A tryptophan stood out at this site on thioredoxin, sitting in a loop just ahead of the protein's redox-active cysteine pair. The binder facing it was an antibody Fv, whose residues are marked heavy or light and numbered sequentially along each chain. All structures and binding effects described here were inferred by computation, and none was observed in an experiment.

Target sequence: MLVHPVKDETFREEVLNHNLPVLVDFWAPWCGPCRMVSSIVDQVAEEYAASIKVVKVNTDENPSTASEYGIRSIPTLMIFKDGQRVDTVIGAVPRTTLSNTLSKYIK

Starting design: VH: QVQLVQSGAEVKKPGSSVKVSCKASGYTFTKADNSWVRQAPGQGLEYLGIIILLTGITNYNEKFKGRVTITADKSTSTAYMELSSLRSEDTAVYYCARRYLDYSDSSRDEYVWGQGTMVTVSS VL: DVVMTQSPLSLPVTLGQPASISCRSSQSLVTYDGDTYLYWFQQRPGQSPRRLIYKVSNRDSGVPDRFSGSGSGTDFTLKISRVEAEDVGVYYCMQMGHSPPTFGQGTKLEIK

Backbone model:
Amino acid sequence: MLVHPVKDETFREEVLNHNLPVLVDFWAPWCGPCRMVSSIVDQVAEEYAASIKVVKVNTDENPSTASEYGIRSIPTLMIFKDGQRVDTVIGAVPRTTLSNTLSKYIK
Amino acid sequence: QVQLVQSGAEVKKPGSSVKVSCKASGYTFTKADNSWVRQAPGQGLEYLGIIILLTGITNYNEKFKGRVTITADKSTSTAYMELSSLRSEDTAVYYCARRYLDYSDSSRDEYVWGQGTMVTVSS
Amino acid sequence: DVVMTQSPLSLPVTLGQPASISCRSSQSLVTYDGDTYLYWFQQRPGQSPRRLIYKVSNRDSGVPDRFSGSGSGTDFTLKISRVEAEDVGVYYCMQMGHSPPTFGQGTKLEIK
Repeated sequence: MLVHPVKDETFREEVLNHNLPVLVDFWAPWCGPCRMVSSIVDQVAEEYAASIKVVKVNTDENPSTASEYGIRSIPTLMIFKDGQRVDTVIGAVPRTTLSNTLSKYIK
Repeated sequence: QVQLVQSGAEVKKPGSSVKVSCKASGYTFTKADNSWVRQAPGQGLEYLGIIILLTGITNYNEKFKGRVTITADKSTSTAYMELSSLRSEDTAVYYCARRYLDYSDSSRDEYVWGQGTMVTVSS
Repeated sequence: DVVMTQSPLSLPVTLGQPASISCRSSQSLVTYDGDTYLYWFQQRPGQSPRRLIYKVSNRDSGVPDRFSGSGSGTDFTLKISRVEAEDVGVYYCMQMGHSPPTFGQGTKLEIK
């Protein structure tokens, strides 16, 4: 339950208005590479629980948010801070890549 | 009101490709996804893949990922499914299907299906 | 692949009587977001399939309330409370929670 589903209508409140950095996992349920990334995202959510919020957006069900932020492929991870997108990680990446990217915005 | 009209039946030789079109009619051109499903004669249904028309994101059944490509032309409200390296077991009726995505209503969509396109692969 | 097993495969029903179709998945259909991506489709003779139910129990627009879906985990049921002549056709369950999406083998509903 550390990774919280977010919909088009709740994205602003859950992500843009949040006071910690927010990692957003853009995914779909039957996307094979997305499932591998979700495992890594769960590990990161647990590791950084005090420092970040982690959410997921199902792009099959919530295409407006995906379109607004230019998502053209899945999986894609984005980092938001202070209501703005500050970084993007495209594709199935190793945990160390994600952790290194996140460390730029924590503290 | 929204209808999906598919291109006509095709007879193809093994090793060739087929491209089936799926034209939407109605007032809502890009507020949808477009899926492809096939049904071999006397058999059940098999899912091929999807394109989210607003974003262009595609996702394919891994069984077909190397052979299937789904595209869309927003200006003509038409989606396409291309299947390459055809084999006799690809003989089937190919359906396009569309979930209408009303971005003001996040809770419910209606699926609309095309009439089907028979593709026969024989030598 | 997740195997979707329907029973019965053939279902003769008297008009006005209830009908029930079972669908069992080889793996849980509950996914990462907590939803269950189980769908029911109807294919009337000579027609394209039509979606009846999405996410286990939600009826599509225009689907009569005599159709209902239920179940959880691996076991799902489509019920028709009073079968009408227009209900003749083949019914398929489908899962979209695991790659690839897969359908059940179909249940042919007939009026006896």

In the starting model, that tryptophan, target W30, was surrounded by heavy Y47, I50 and N59 and light M96, S99 and P101. Light CDR-L1 lay over target W27 and P29, while the heavy loops covered the acidic target pair D60 and E61 and the helix containing P63. This design served as the first lead.

## Design 1: light P101

Light P101->N was predicted to bind more weakly than the current lead. The proline, in CDR-L3, had rested against target W30, and the variant could not be placed reliably on the target. A polar amide was probably a poorer neighbor for the indole ring, and removing proline may also have loosened the loop.

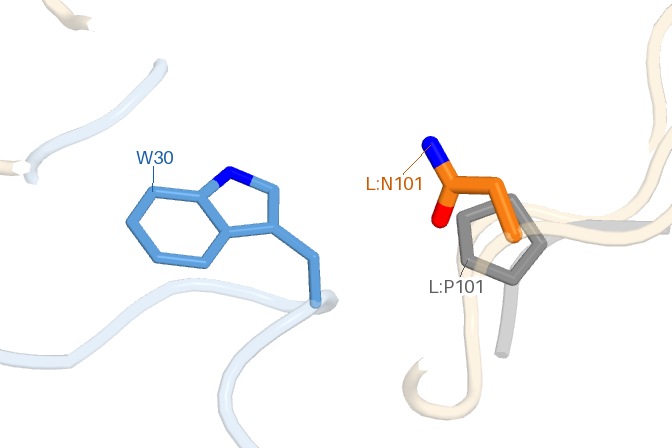
Light P101->N beside target W30, with the old side chain in gray, the new one in orange and the target in blue. Throughout, dashed lines are the polar contacts of just the one model drawn; the discussion ignores those that don't recur across predictions.

## Design 2: basic side chains

Heavy Y103->K + light D33->K + light Y37->R was strongly disfavored by the calculation. Heavy Y103 had lain against target P63 and light D33 against target W27, while light Y37 had covered target P29 and hydrogen-bonded to N58. No trustworthy complex emerged. Flexible, positively charged chains were plausibly poor substitutes for the aromatic rings, but no single edit could be blamed.

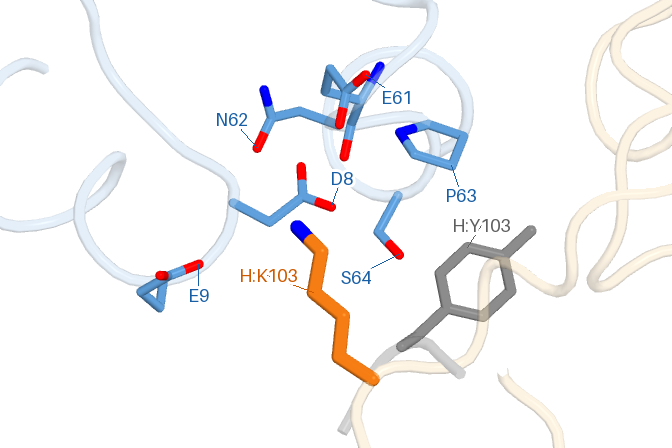
Heavy Y103->K, laid onto the earlier design's pose, near target D8, E9, E61 and P63.

## Design 3: CDR-H3 and CDR-L1

Predicted affinity stayed about the same with heavy Y103->T + light T31->S + light D35->K. Heavy T103 gave up the tyrosine's packing on target P63 and only grazed E9. Light S31 brushed target W27 and P29, as the threonine had. Light K35 came just within reach of target E61, where the aspartate had made no lasting contact. Such a glancing approach of opposite charges may have been worth little, and the edits were not kept.

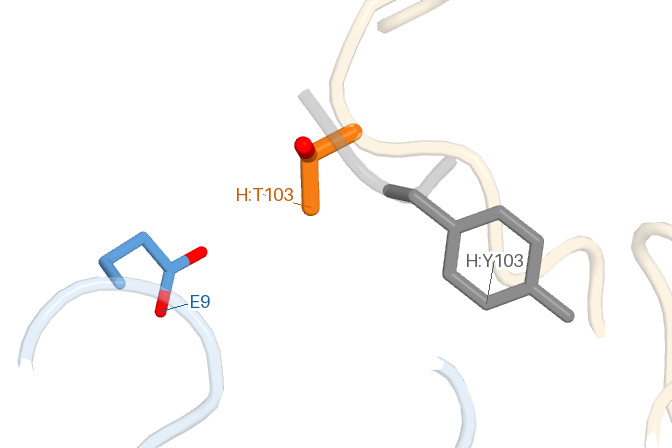
Heavy Y103->T near target E9, with the old binder laid onto the new pose.

## Design 4: tyrosine at light 99

Light S99->Y was predicted to bind far worse. The serine, in CDR-L3, had both touched target W30 and hydrogen-bonded to its backbone. With tyrosine, the binding geometry was uncertain. Tyrosine also has a hydroxyl, but carries it at the far end of a bulky ring, where it probably could not make the same bond.

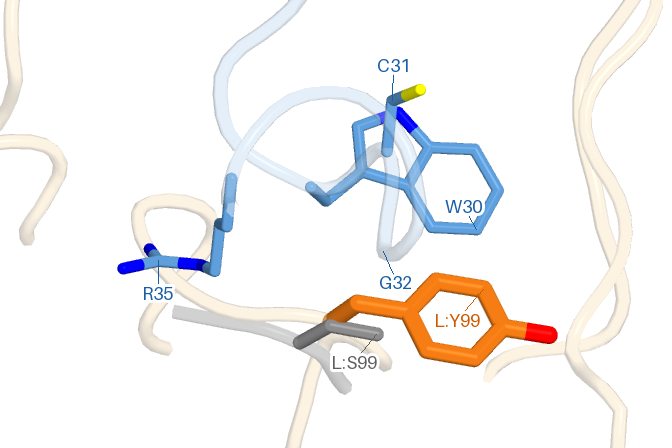
Light S99->Y with target W30, C31, G32 and R35.

## Design 5: CDR-H1 and CDR-H3

With heavy N34->T + heavy L101->V + heavy S106->G, predicted affinity decreased sharply. Of the original residues, only heavy L101 had steadily engaged the target, at P63, and the variant gave no dependable arrangement. Valine's shorter reach could have mattered, as could a loop made more flexible by glycine, but the effects could not be separated.

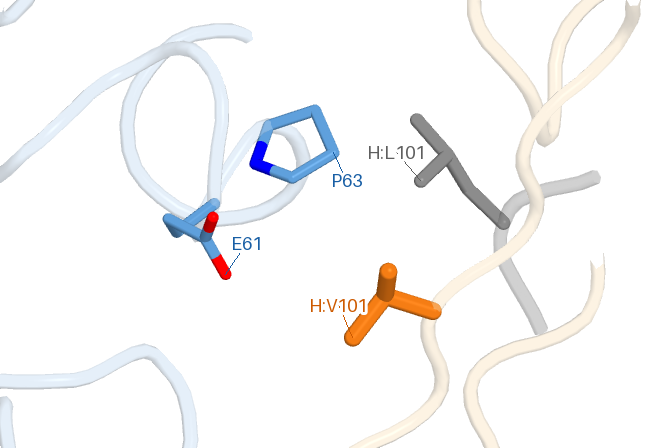
Heavy L101->V beside target E61 and P63.

## Design 6: aspartate at light 99

The calculation heavily disfavored light S99->D. Serine's hydrogen bond to the target W30 backbone was again at stake, and the new contacts could not be established. Aspartate is much smaller than tyrosine, so bulk seemed an incomplete explanation. A carboxylate cannot donate a hydrogen bond and is costly to bury near backbone carbonyls.

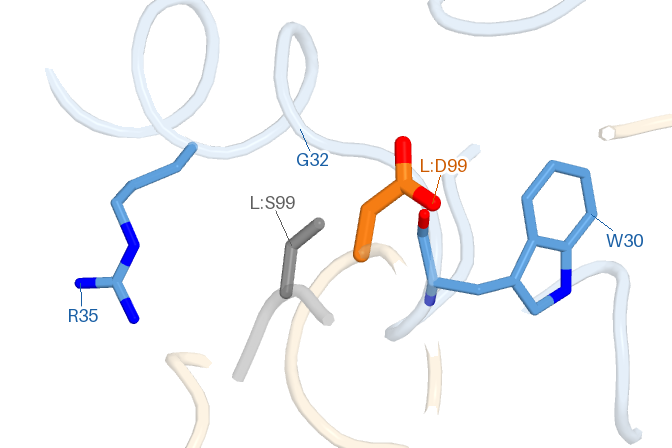
Light S99->D with target W30, G32 and R35.

## Design 7: isoleucine at light 99

Light S99->I was far inferior by the score. Isoleucine offered hydrophobic surface for target W30 but no hydroxyl for its backbone, and the model did not settle on a convincing complex. Aromatic, acidic and aliphatic replacements had all fared badly, suggesting that this position suited a small side chain able to donate a hydrogen bond.

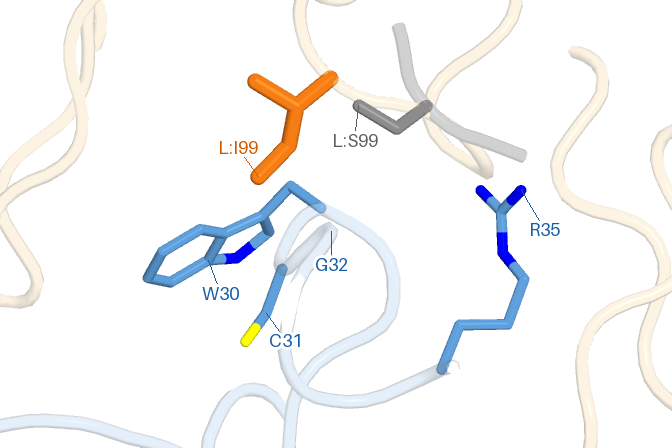
Light S99->I with target W30, C31, G32 and R35.

## Design 8: smaller side chains

Heavy F29->S + heavy Y103->T + light T31->S was predicted to bind more tightly and became the current lead, with all three edits carried forward. Heavy position 29, in CDR-H1, had no stable contact with the target before or after. Heavy T103 again traded packing on target P63 for a faint touch on E9, and light S31 still skimmed target W27 and P29.

Elsewhere, heavy K31 gained a salt bridge to target D8 and settled against P63. Light Y32 lost its backbone hydrogen bond to target K56, and light K55 its salt bridge to target E61. Removing the phenylalanine may have let CDR-H1 shift and present its lysine. However, this design also lacked the light D35->K of design 3, so comparing them did not isolate heavy F29->S.

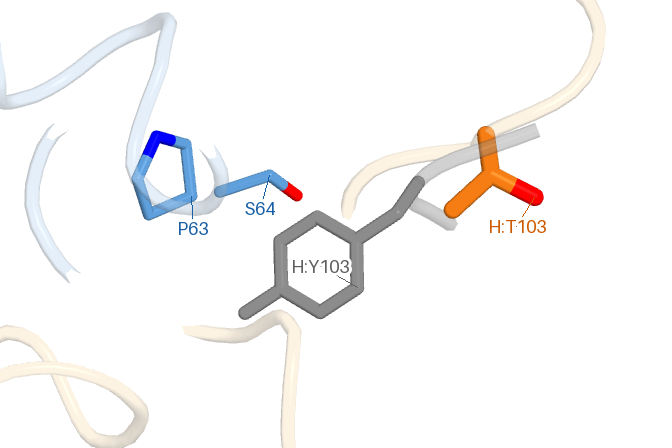
Heavy Y103->T with target P63 and S64.

## Design 9: heavy Y111

Heavy Y111->H was about level with the current lead by the score and was not retained. Neither ring at this CDR-H3 position made a persistent contact with thioredoxin, which likely explained the indifference.

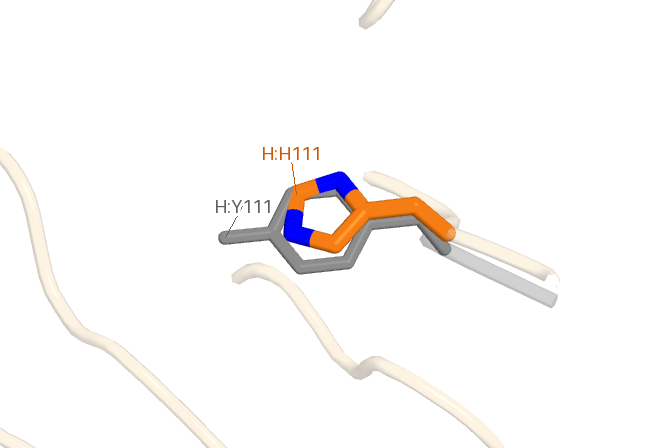
Heavy Y111->H, with no target residue close enough to be drawn.

## Design 10: CDR-H2 and CDR-L1

Predicted affinity decreased with heavy I52->L + heavy N59->Q + light D33->T. At heavy 52, packing moved from target D60 to T59. Heavy Q59 stayed against target W30 and replaced packing on C31 with a hydrogen bond to its backbone. Light T33 kept target W27 but lost P5.

Light K55 regained its salt bridge to target E61, while light S99 lost its bond to the W30 backbone. These fairly modest edits may together have disturbed the fit around the tryptophan.

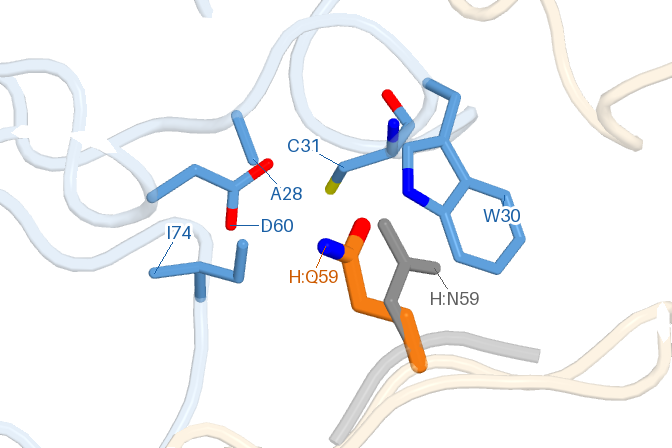
Heavy N59->Q among target A28, W30, C31, D60 and I74.

## Design 11: heavy R99, heavy T103 and light D33

Heavy R99->Y + heavy T103->A + light D33->Y was predicted to bind much more weakly. Heavy R99 had formed a salt bridge with target E61 and a hydrogen bond to the D60 backbone. Heavy T103 had scarcely reached target E9, and light D33 had leaned on target P5 and W27. The variant's placement was unreliable. Taking a positive charge away from the acidic patch was a likely cost, although crowding by light Y33 was also possible.

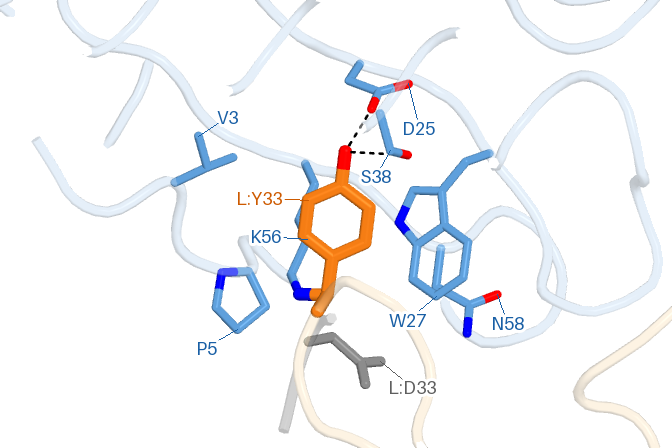
Light D33->Y with nearby target residues including P5, D25, W27 and K56.

## Design 12: larger side chains

The calculation showed no clear preference between the current lead and heavy K31->R + heavy S106->N + light G97->W. Heavy R31 kept the salt bridge to target D8 and exchanged packing on P63 for a hydrogen bond to S64. Heavy N106 grazed target K7 and E9, where serine had had no regular partner. Light G97 had only brushed target P29, W30 and R35, whereas tryptophan lay against W27, P29 and R35, with backbone hydrogen bonds to W30 and R35.

Heavy N59 gained a bond to the target W30 backbone and light K55 a salt bridge to target E61. Meanwhile, light S99 lost its bond to W30, and heavy I57 left target T59. Gains and losses apparently offset each other, and the edits were set aside.

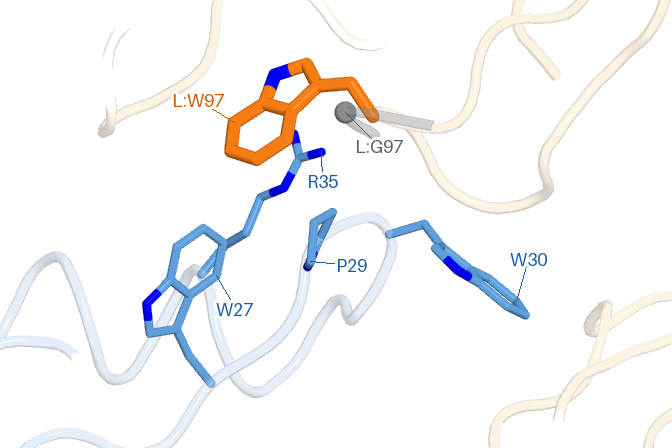
Light G97->W with target W27, P29, W30 and R35.

## Design 13: heavy N59, light Y32 and light D33

Heavy N59->V + light Y32->A + light D33->Y was predicted to bind much worse. Heavy N59 had contacted target W30 and C31, light Y32 had spread across target V3, W27, S38 and K56, and light D33 had met target P5 and W27. The new contacts could not be read with confidence. Alanine presumably left much of the tyrosine's surface uncovered, but light D33->Y, shared with design 11, and the valine remained suspects too.

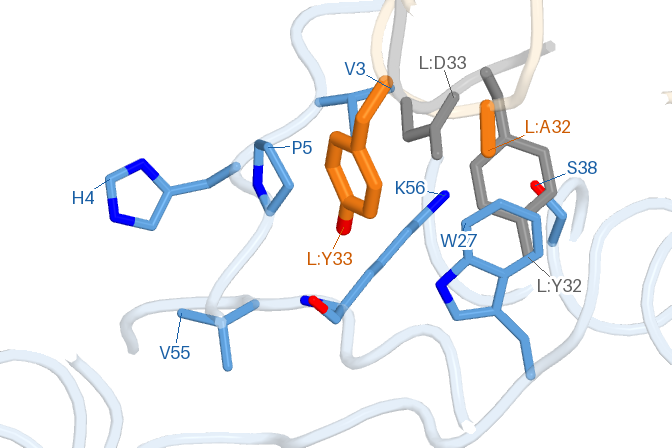
Light D33->Y and light Y32->A, laid onto the earlier design's pose, near target V3, P5, W27, S38 and K56.

## Design 14: heavy S106

Heavy S106->H left predicted affinity essentially unchanged and was not carried forward. The serine had no consistent target contact, while histidine hydrogen-bonded to the backbone of target E61. Such a bond may simply have replaced one to water, bringing little net benefit.

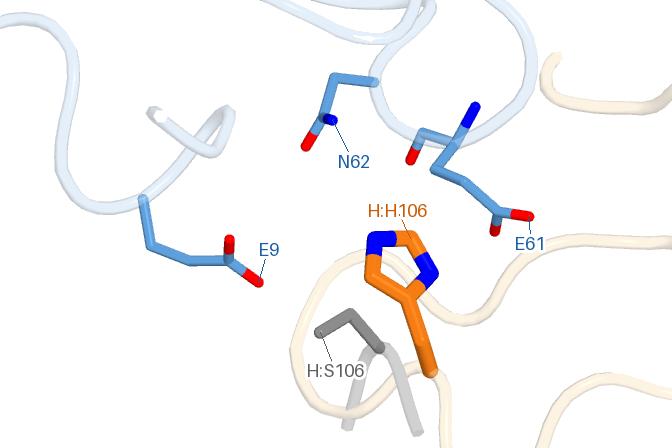
Heavy S106->H near target E9, E61 and N62.

## Design 15: heavy D33

Heavy D33->S was predicted to bind far more tightly and became the current lead. The CDR-H1 aspartate had sat at the edge of contact with target D60, another acid, whereas serine hydrogen-bonded to it. The likely reason for the gain was that a small neutral donor relieved charge repulsion and gave the target carboxylate a partner.

Nearby, heavy I52 gained packing against target W30 and T59, and heavy R99 against target E61. In exchange, heavy Y47 left target W30, heavy I57 left target T59, and heavy R99 lost its bond to the target D60 backbone.

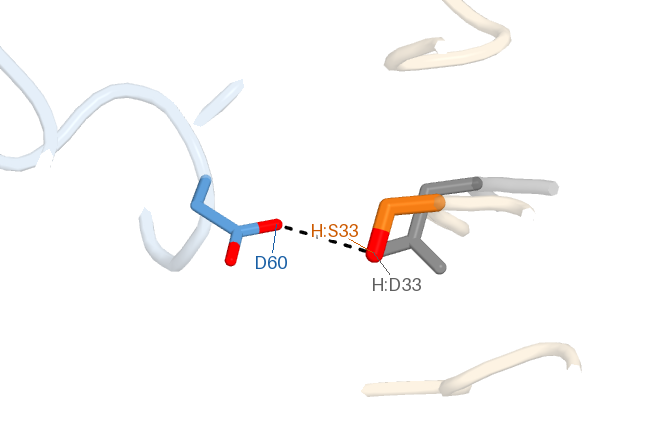
Heavy D33->S beside target D60.

## What the predictions favored

The best design overall was design 15, which carried heavy F29->S + heavy D33->S + heavy Y103->T + light T31->S. It was predicted to bind far better than the start, and its interface was modelled with confidence.

Final design: VH: QVQLVQSGAEVKKPGSSVKVSCKASGYTSTKASNSWVRQAPGQGLEYLGIIILLTGITNYNEKFKGRVTITADKSTSTAYMELSSLRSEDTAVYYCARRYLDTSDSSRDEYVWGQGTMVTVSS VL: DVVMTQSPLSLPVTLGQPASISCRSSQSLVSYDGDTYLYWFQQRPGQSPRRLIYKVSNRDSGVPDRFSGSGSGTDFTLKISRVEAEDVGVYYCMQMGHSPPTFGQGTKLEIK

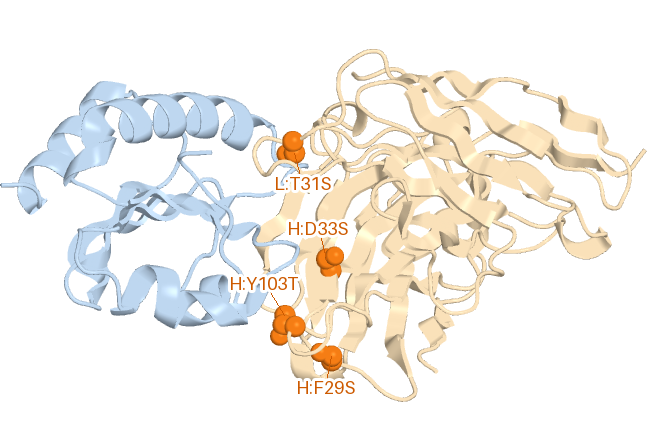
The whole final complex, with the target in pale blue, the binder in pale orange and the side chains that differ from the start as orange spheres.

The predictions favored a snug, largely nonpolar pocket for target W30, formed by heavy I50 and I52 and light M96 and P101, with heavy N59 and light S99 supplying short polar side chains for its backbone. On one side, the aromatic light Y32 and Y37 covered target W27 and P29. On the other, heavy L54, T55 and I57 provided packing surface for the target from P63 to I74.

At the acidic patch, the calculation favored a small neutral donor at heavy 33 facing target D60, the clearest gain from a single edit. The best design also kept positive charges, heavy R99 and light K55, facing target E61.

The predictions argued most directly against an acid beside target D60, a bulkier or charged replacement for light S99, and asparagine in place of light P101. Removing heavy R99 or the CDR-L1 tyrosines was also disfavored, though only in combination with other edits. Added contacts alone did not ensure a predicted gain, so the priorities were to preserve the fit around the tryptophan and give the target's acids compatible partners.